# Reading an Antibody Interface on a LuxR-Type Domain

Target, HTH luxR-type domain-containing protein: MTARPENCVDLSAVGDDDRKILNLLYAGFSDASIARRLGVGHRTVQRRVQRLMEQLRANGRVALGARAQELGLLRAMRPPYETGGHPLERTPSRNP

Starting binder, an antibody Fv with a heavy chain (HC) and a light chain (LC): VH: QVQLQESGPGLVKPSETLSLTCTVSGGSISIENWTWIRQPPGKGLEWIGYITFIGLPFYNPSLKSRVTISVDTSKSQFSLKLSSVTAADTAVYYCATSISISEGGEVVMDVWGHGTTVTVSS VL: DIQMTQSPSSVSASVGDRVTITCRASQGIEDALAWYQQKPGKAPKLLIYAASNLASGVPSRFSGSGSGTDFTLTISSLQPEDFATYYCQQSFDLSRTFGQGTKVEIK

Predicted structure:
């Protein structure tokens, strides 16, 4: 059931860094683990997650993941294994 | 105690690729983050990019189209490649490691290499 | 992108003087700021992290303050070995932006 246009979000305001955070969050990492993986402060991740919840109109982390998937933000991220030329693994490259 | 040493050709021709390696030795400290920084003669520090322990690189937007940073943890080495160099890429190149040293998880570069001079010249 | 602007570009001071260097971020970065000292021909050395915390082995005459957008490095009583260039660096976002540097010259 599509509601009023007021539920539209401007996806251009979601940058590449935000998409990295969303993908790691969707993969189930804690804010501390996301921070370590991105090389930033733990509080920085907390603030950005909160801002993304507001921008995407999500009430909580589960809702944020669902909204990110619904808006196609998770599939725009390139797989890590394309860099460096390593032999490919068959698992778990594209879990929906 | 962790030590860093930059290595690579000191002279690179214009339009070619600058390639440097940073070798990590000493200590048993866990290295979470590896950063490349450069300093043109008489000028300030400019970050080039960093790479985290999962192999995820982040690049200075002004250089992003020309930069590749990679890590080989089995050799305790990380690499910088900068393509299509010009005289403007002449600089001292440093590698640095960073760890979170504050309760807030702020990332700092607390161990630096000695630097290696790269000159881009015909 | 977060821009870091230092002032002054250089300062000339006598031994014993109080020296103050400022760094301004183009947006709020909370306390995600570090200060580095670089002596001629040497790699930079970490002085201050998280805006106000002294790194190990740094003399107590160095102090940092500020949060948000405006930050200050202070040398309370300048010593001959403090002749160097000082850089601020933010780590608030997924970058490592440096200020352009401040050169401290000893008369």
């Amino acid at each position: 059931m599509t509601a009023r246009p007021e539920n539209c979000v401007d996806l251009s305001a979601v940058g590449d860094d935000d998409r990295k955070i969303l993908n790691l969050l969707y993969a189930g990492f804690s804010d501390a683990s996301i921070a370590r993986r991105l090389g930033v402060g733990h509080r920085t991740v907390q603030r950005r997650v909160q801002r993304l919840m507001e921008q995407l109109r999500a009430n909580g982390r589960v809702a944020l993941g669902a909204r990110a998937q619904e808006l196609g933000l998770l599939r725009a991220m390139r797989p890590p294994y394309e860099t460096g030329g390593h032999p490919l693994e068959r698992t778990p490259s594209r879990n929906p | 105690q962790v030590q860093l040493q930059e290595s690579g050709p000191g002279l690179v021709k214009p339009s070619e690729t600058l390639s440097l390696t940073c070798t990590v030795s000493g200590g048993s400290i866990s290295i979470e983050n590896w950063t490349w920084i450069r300093q043109p003669p008489g000028k300030g520090l400019e970050w080039i990019g960093y790479i985290t322990f999962i192999g995820l690189p982040f690049y200075n937007p002004s250089l992003k189209s020309r930069v590749t940073i990679s890590v080989d943890t089995s050799k305790s080495q990380f690499s910088l490649k900068l393509s299509s160099v010009t005289a403007a890429d002449t600089a001292v190149y440093y590698c640095a490691t960073s760890i979170s040293i504050s309760e807030g998880g702020e990332v700092v570069m607390d161990v630096w290499g000695h630097g290696t001079t790269v000159t881009v010249s015909s | 992108d977060i821009q870091m602007t230092q002032s002054p570009s250089s300062v000339s001071a006598s031994v014993g003087d109080r020296v103050t260097i400022t760094c301004r971020a183009s947006q709020g970065i909370e306390d995600a700021l570090a200060w580095y000292q670089q002596k001629p021909g040497k790699a930079p050395k970490l002085l201050i992290y998280a805006a106000s915390n002294l790194a190990s082995g740094v003399p107590s005459r160095f102090s940092g303050s500020g949060s948000g957008t405006d930050f200050t490095l202070t040398i309370s009583s300048l010593q001959p070995e403090d002749f160097a260039t000082y850089y601020c660096q933010q780590s608030f976002d997924l970058s490592r932006t440096f200020g352009q540097g401040t050169k401290v010259e000893i008369k």

The site lies on helices and the loops beside them. It is rich in arginine (Arg36, Arg37, Arg43, Arg47, Arg48), with Leu38, Gly39 and Val40 forming a less charged stretch. Residues are numbered sequentially along each chain. Every structure and every binding outcome here is computed, not measured.

Each mutant is compared with the baseline, the design that currently leads. A mutant predicted to do better becomes the new baseline; otherwise the baseline stays.

## HC second loop, facing Lys20 to Leu38

Q: HC Phe58 packs on target Lys20 and Leu38, while LC Asp93 only grazes Val40. Do the replacements HC Phe58 to Trp and LC Asp93 to Glu improve binding, or are they a liability?

A: They are a predicted liability, and the baseline stays. The model finds no reliable placement for either new side chain. Tryptophan is bulkier than phenylalanine and may not fit the same space, but the pair is not separated.

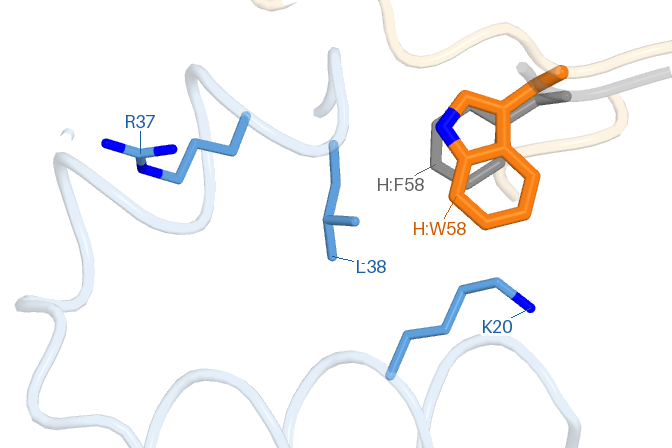
HC Phe58 to Trp near target Lys20, Arg37 and Leu38, with the old side chain gray, the new one orange and the target's residues blue. Each close-up shows one of several predicted models, with close polar atoms joined by dashes; some don't hold up in repeat predictions, and the text doesn't count them.

Q: HC Phe53 packs on target Arg36 and Arg37, and HC Phe58 still sits on Lys20 and Leu38. Is the mutant with HC Phe53 to Tyr and HC Phe58 to Asp a poorer binder than the baseline?

A: Yes, a far poorer one by prediction, so the baseline stays. Neither new residue is placed with confidence. Aspartate probably cannot replace the greasy surface that phenylalanine offers Leu38, though this mutant alone cannot say which replacement does the harm.

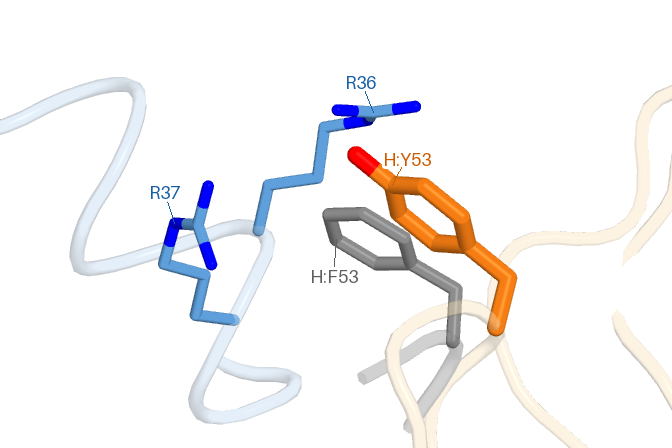
HC Phe53 to Tyr near target Arg36 and Arg37, with the variant laid onto the earlier design's pose.

Q: HC Ile54 packs on target Arg37; HC Glu106 has no steady target contact. Do HC Ile54 to Tyr and HC Glu106 to His weaken or strengthen the predicted association?

A: They weaken it, and the baseline stays. The new contacts cannot be read reliably. Tyrosine is larger than isoleucine and may crowd this spot, but the histidine could also contribute.

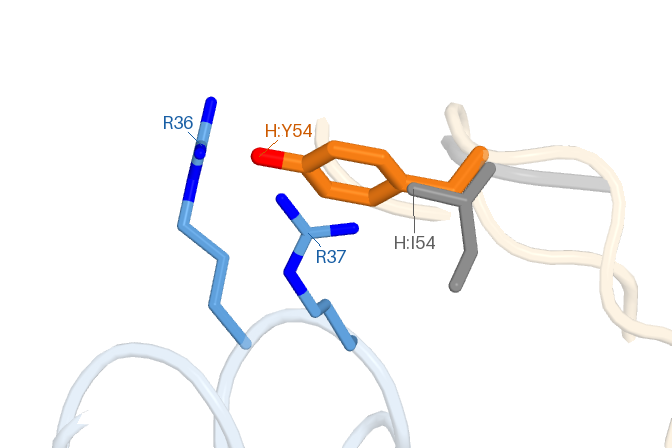
HC Ile54 to Tyr near target Arg36 and Arg37, with the variant laid onto the earlier design's pose.

## LC third loop, facing Asp17 to Arg48

Q: LC Phe92 packs on target Arg47, and its backbone hydrogen-bonds to Thr44. LC Leu94 packs on Asp17, Leu38 and Val40. Are LC Phe92 to Tyr and LC Leu94 to Tyr likely to be harmful to binding?

A: No, they are likely beneficial, and this mutant becomes the baseline. Tyr92 keeps its packing, and its backbone now bonds to both Thr44 and Arg47. Tyr94 keeps Leu94's contacts, adds packing on Arg48 and hydrogen-bonds to the backbone of Asp17. Tyrosine's mix of ring and hydroxyl plausibly suits this mixed surface; credit stays with the pair.

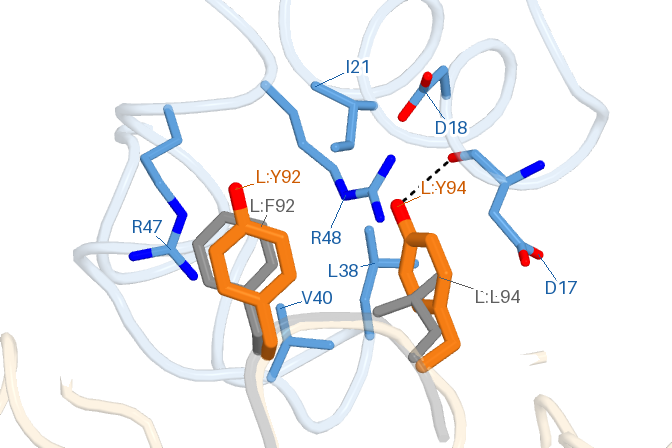
LC Leu94 to Tyr and LC Phe92 to Tyr near target Asp17, Leu38, Val40, Arg47 and Arg48.

Q: HC Leu56 packs on target Lys20, and LC Tyr94 holds the contacts just described. Do HC Leu56 to Ile and LC Tyr94 to Arg improve binding, or are they a liability?

A: They are a large predicted liability; the baseline stays. No trustworthy pose emerges. An arginine at 94 would bring positive charge towards target Arg48, a likely source of repulsion, although Ile56 is not ruled out.

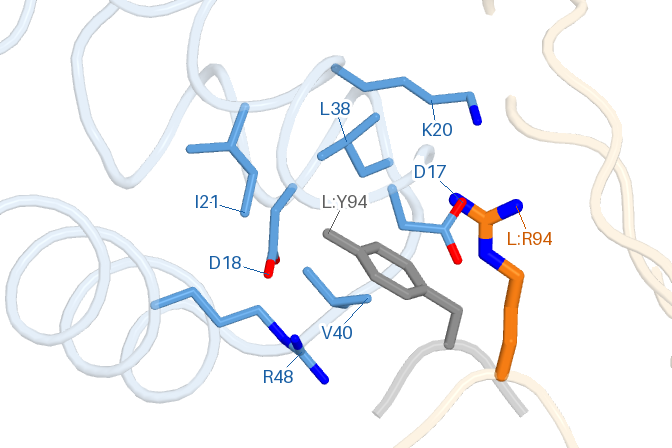
LC Tyr94 to Arg near target Asp17, Lys20, Leu38, Val40 and Arg48, with the variant laid onto the earlier design's pose.

Q: HC Ile54 packs on target Arg37, and LC Tyr94 spans Asp17, Leu38, Val40 and Arg48. Is the mutant with HC Ile54 to Ser and LC Tyr94 to Leu a poorer binder than the baseline?

A: Yes, it is predicted to be poorer, and the baseline stays. Ser54 makes only faint contact with Arg37 and Glu89. Leu94 keeps Asp17, Leu38 and Val40 but gives up Arg48 and the hydrogen bond. The binder also shifts, and HC Glu32 loses its salt bridge with Arg36. Both new side chains are smaller, which probably leaves less surface in contact.

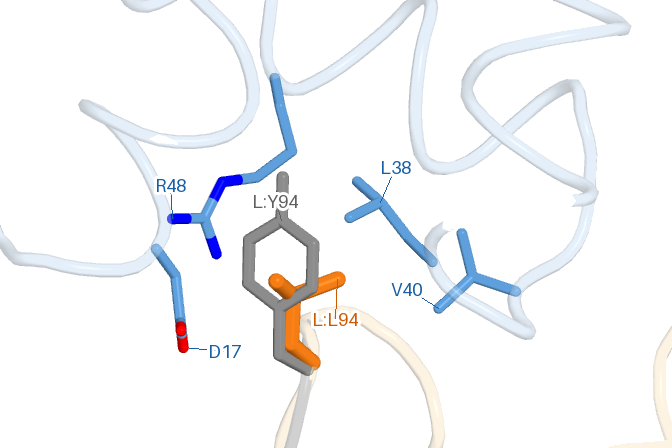
LC Tyr94 to Leu near target Asp17, Leu38, Val40 and Arg48, with the old binder laid onto the new pose.

## HC second loop, along Arg36 to Gly39

Q: HC Tyr50 hydrogen-bonds to the backbone of target Leu38 and packs on Gly39. HC Thr52 hydrogen-bonds to the backbone of Arg37 and packs on Arg37 and Leu38. Do HC Tyr50 to Phe and HC Thr52 to Asn weaken or strengthen the association?

A: They weaken it greatly, by prediction, and the baseline stays. The new pose is too uncertain to read. Phenylalanine has no hydroxyl, so it cannot make Tyr50's hydrogen bond; whether Asn52 adds to the loss is unknown.

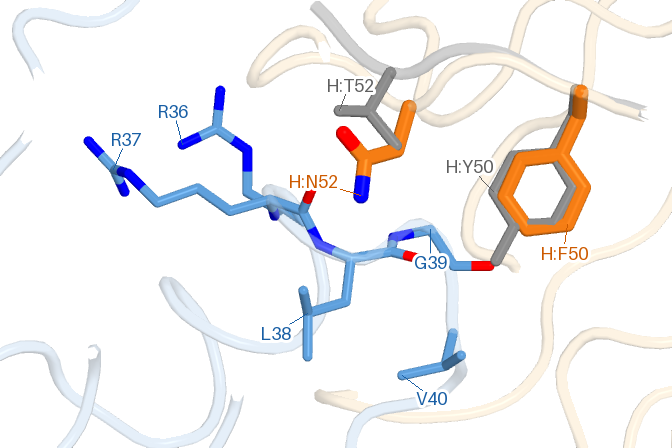
HC Thr52 to Asn and HC Tyr50 to Phe near target Arg37, Leu38 and Gly39, with the variant laid onto the earlier design's pose.

Q: HC Ile29 has no steady target contact, and HC Phe53 packs on target Arg36 and Arg37. Are HC Ile29 to Val and HC Phe53 to Tyr likely to be harmful?

A: No, they are likely neutral, and the baseline stays. Val29 remains out of contact. Tyr53 keeps both arginines and adds a hydrogen bond to Arg36, yet no gain is predicted. The shared aromatic ring may be what matters most here.

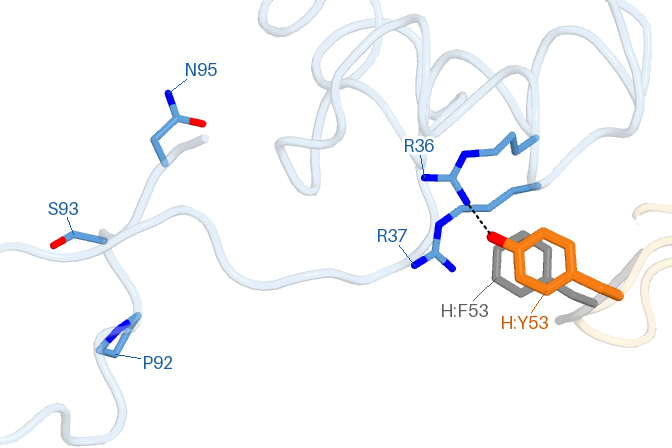
HC Phe53 to Tyr near target Arg36, Arg37, Pro92, Ser93 and Asn95.

Q: HC Phe53 packs on the same two arginines, and HC Val107 packs on target Val40. Do HC Phe53 to His and HC Val107 to Leu improve binding, or are they a liability?

A: They are a large predicted liability, and the baseline stays. Neither new contact is modelled with confidence. Histidine is more polar than phenylalanine and can carry positive charge, which would sit poorly beside arginines, but Leu107 may share the blame.

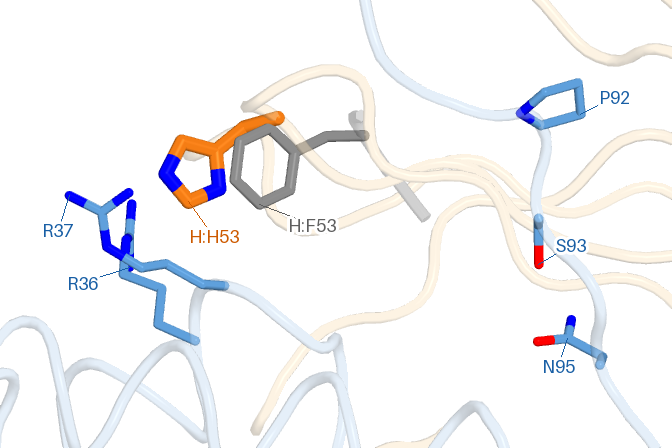
HC Phe53 to His near target Arg36, Arg37, Pro92, Ser93 and Asn95.

Q: HC Tyr50 bonds to the backbone of target Leu38 and packs on Gly39; LC Asp93 lightly meets Val40 and Arg48. Is the mutant with HC Tyr50 to Asp and LC Asp93 to Leu a poorer binder than the baseline?

A: Yes, far poorer by prediction, so the baseline stays. No dependable pose is available. Asp50 lacks the aromatic ring that packs on Gly39, a likely cost, while the effect of Leu93 cannot be split off.

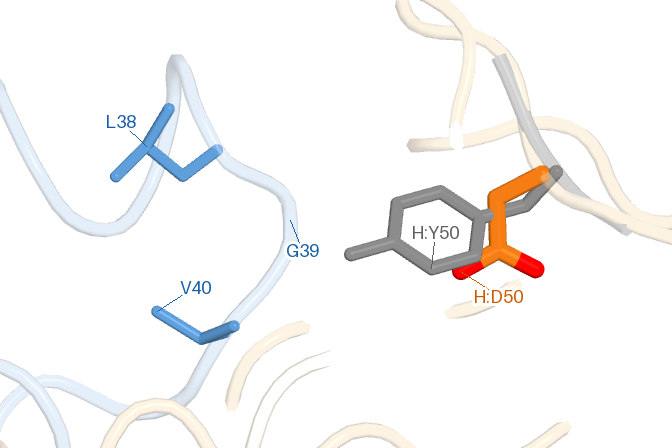
HC Tyr50 to Asp near target Leu38, Gly39 and Val40, with the variant laid onto the earlier design's pose.

## HC first loop and LC third loop, around the arginines

Q: HC Glu32 packs on target Arg36 and forms a salt bridge with it. LC Tyr94 covers Asp17, Leu38, Val40 and Arg48. Do HC Glu32 to Leu and LC Tyr94 to Ala weaken or strengthen the association?

A: They weaken it greatly, according to the prediction, and the baseline stays. The model gives no firm contacts for either. Leucine has no charge to pair with Arg36 and alanine is much smaller than tyrosine, so either could contribute.

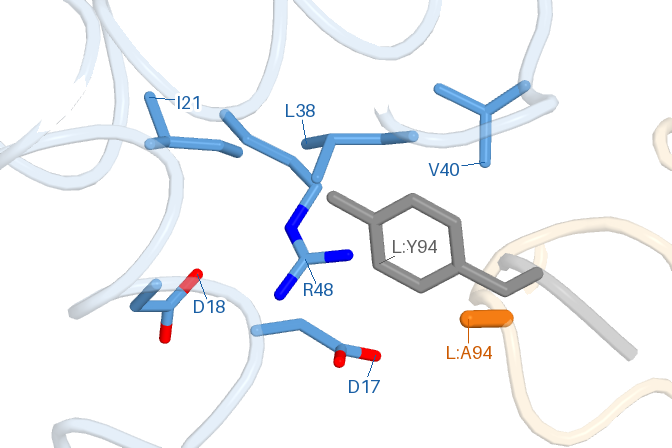
LC Tyr94 to Ala near target Asp17, Leu38, Val40 and Arg48.

Q: HC Ile54 packs on target Arg37, and LC Tyr94 keeps its broad contact. Are HC Ile54 to Val and LC Tyr94 to Val likely to be harmful?

A: Yes, they are likely harmful, and the baseline stays. Val54 still packs on Arg37, but Val94 reaches only Asp17. Elsewhere, HC Glu32 no longer packs on Arg36, HC Leu56 leaves Lys20, and LC Asp31 loses a salt bridge with Arg43. The smaller side chain at 94 is the likelier weak point, though the two are not isolated.

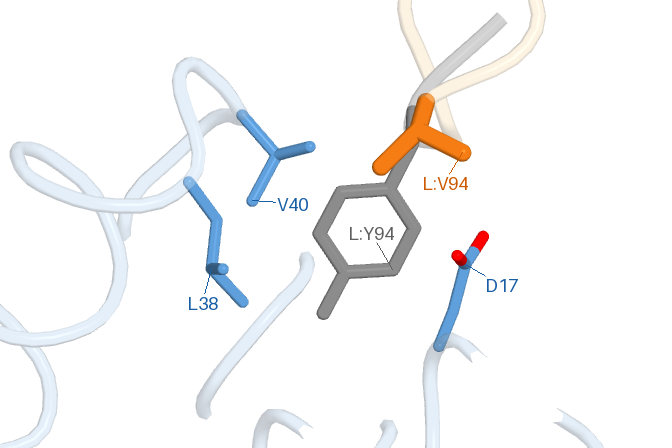
LC Tyr94 to Val near target Asp17, Leu38 and Val40, with the old binder laid onto the new pose.

Q: HC Phe53 packs on target Arg36 and Arg37, and HC Ile54 on Arg37. Do HC Phe53 to Tyr and HC Ile54 to Leu improve binding, or are they a liability?

A: They are a large predicted liability, and the baseline stays. The placement is again unreliable. Tyr53 is roughly neutral alongside Val29, so suspicion falls on Leu54 or on the combination, but the contacts do not explain so large a drop.

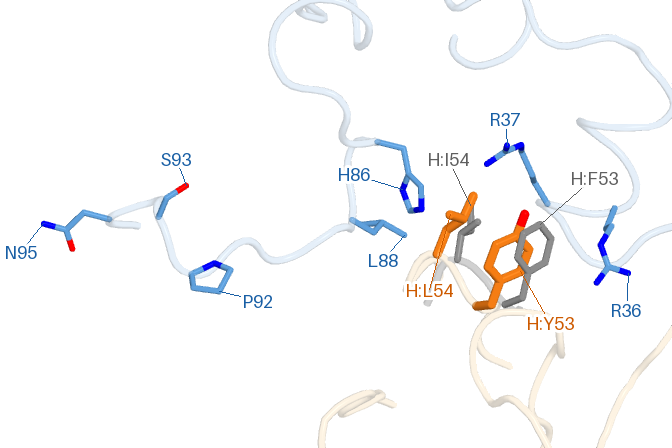
HC Phe53 to Tyr and HC Ile54 to Leu near target Arg36, Arg37, His86, Leu88, Pro92, Ser93 and Asn95.

## HC third loop and its surroundings, near Val40 and Arg48

Q: HC Gly55 has no steady target contact, and HC Val107 packs on target Val40. Is the mutant with HC Gly55 to Pro and HC Val107 to Pro a poorer binder than the baseline?

A: No, it is predicted to be better, and it becomes the baseline. Pro55 stays out of contact and Pro107 still packs on Val40. The binder shifts: HC Asn33 gains a hydrogen bond to the backbone of Arg36 and LC Asp93 a salt bridge with Arg48, while HC Glu32 loses its salt bridge with Arg36 and LC Tyr94 its bond to Asp17. With gains and losses mixed, the contacts do not settle the cause.

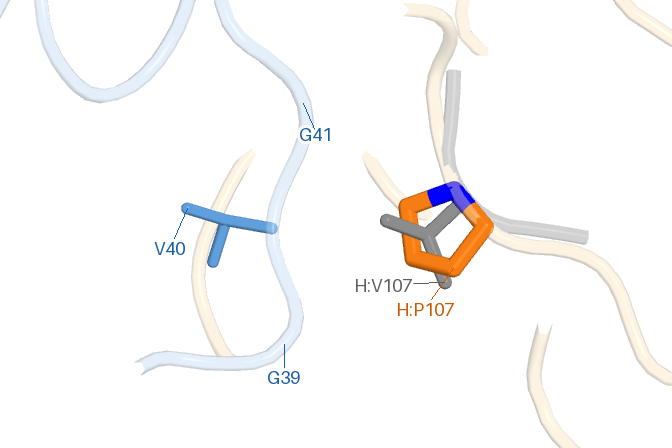
HC Val107 to Pro near target Gly39, Val40 and Gly41.

Q: HC Ile54 packs on target Arg37, and LC Arg96 hydrogen-bonds to the backbone of Gly39. Do HC Ile54 to Asp and LC Arg96 to Tyr weaken or strengthen the association?

A: They weaken it, by prediction, and the baseline stays. Asp54 forms a salt bridge with Arg37, and Tyr96 keeps the bond to Gly39. HC Tyr50 and LC Tyr94 even gain contacts, while HC Asn33 loses its bond to Arg36. The contact list does not clearly explain the loss; a new salt bridge is evidently no guarantee.

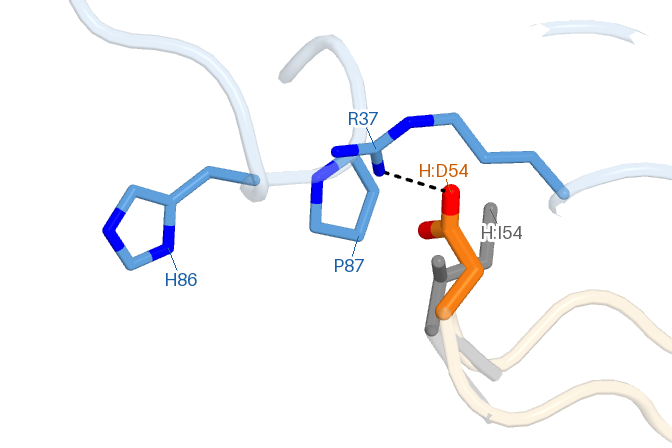
HC Ile54 to Asp near target Arg37, His86 and Pro87.

Q: HC Ile54 packs on target Arg37, and HC Ser100 has no steady target contact. Are HC Ile54 to Val and HC Ser100 to Tyr likely to be harmful?

A: No, they are likely beneficial, and this mutant becomes the baseline. Val54 still packs on Arg37. Tyr100 packs on Arg36 and Val40 and hydrogen-bonds to the backbones of Ala35 and Val40, while HC Gly104 loses a backbone bond with His42. The larger, aromatic Tyr100 probably brings most of the gain, though the pair is tested together.

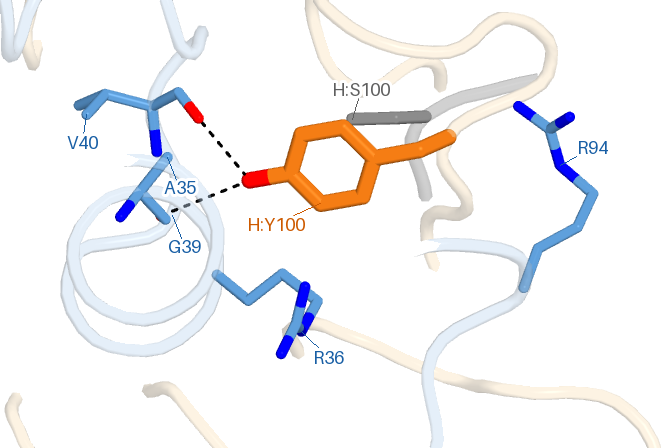
HC Ser100 to Tyr near target Ala35, Arg36, Gly39, Val40 and Arg94, with the old binder laid onto the new pose.

Q: HC Ile29 has no steady target contact, and LC Asp93 forms a salt bridge with target Arg48. Do HC Ile29 to Leu and LC Asp93 to Ser improve binding, or are they a liability?

A: They are a predicted liability, and the baseline stays. Leu29 remains out of contact, and Ser93 has no steady contact either. HC Glu32 regains its salt bridge with Arg36 and HC Gly104 its bond with His42, yet neither rescues the mutant. Uncharged serine cannot pair with Arg48, which is the likely cost.

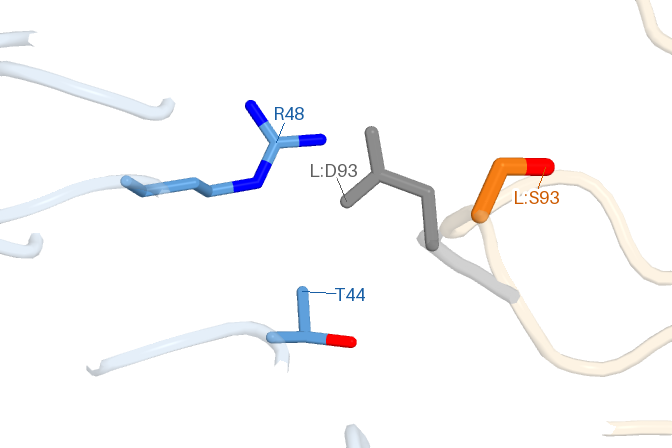
LC Asp93 to Ser near target Thr44 and Arg48.

## The whole interface

The overall best design is the baseline that gained HC Val54 and Tyr100. It also carries HC Pro55 and Pro107, and LC Tyr92 and Tyr94. It is predicted to bind far better than the start, with moderate confidence in its interface.

Final binder: VH: QVQLQESGPGLVKPSETLSLTCTVSGGSISIENWTWIRQPPGKGLEWIGYITFVPLPFYNPSLKSRVTISVDTSKSQFSLKLSSVTAADTAVYYCATSIYISEGGEPVMDVWGHGTTVTVSS VL: DIQMTQSPSSVSASVGDRVTITCRASQGIEDALAWYQQKPGKAPKLLIYAASNLASGVPSRFSGSGSGTDFTLTISSLQPEDFATYYCQQSYDYSRTFGQGTKVEIK

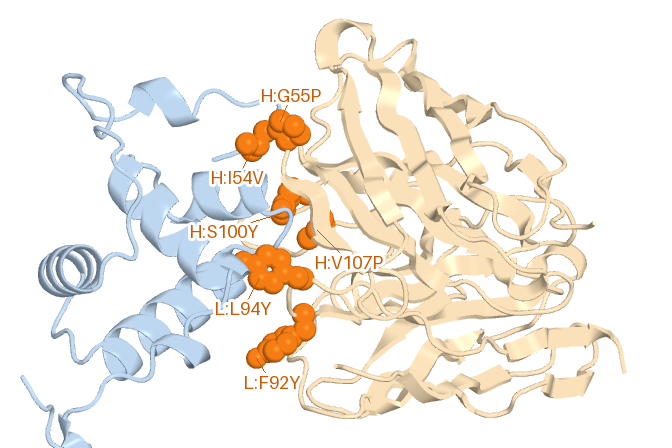
The whole final complex, target pale blue and binder pale orange, with the side chains that differ from the start as orange spheres.

## What this target wants from a binder

The predictions favor aromatic side chains over the Arg36 to Val40 stretch. HC Tyr50 appears to need both its ring and its hydroxyl, since Phe and Asp each come with large losses. At HC 53, Phe and Tyr look interchangeable, while His is doubtful. At HC 58, Phe is favored over Trp and Asp. HC Tyr100 and LC Tyr94 add broad contact, and Arg, Leu, Ala and Val at LC 94 all accompany losses.

Acidic residues suit the arginines where they already pair well: LC Glu30 and Asp31 with Arg43 and Arg47, and LC Asp93 with Arg48. HC Glu32 is less clear, because the design improves even as its salt bridge disappears. Nor does acid help everywhere: Asp at HC 54 pairs with Arg37 in a mutant that is still predicted to be worse. A compact, greasy residue, Ile or Val, seems the safer choice there.

Near Val40, HC Pro107 belongs to a favored pair, and Leu107 to a disfavored one. The things to avoid are added positive charge at LC 94, shrunken side chains at that position, and the loss of the polar group at HC 50. Most replacements are tested in pairs, so these remain leanings rather than rules.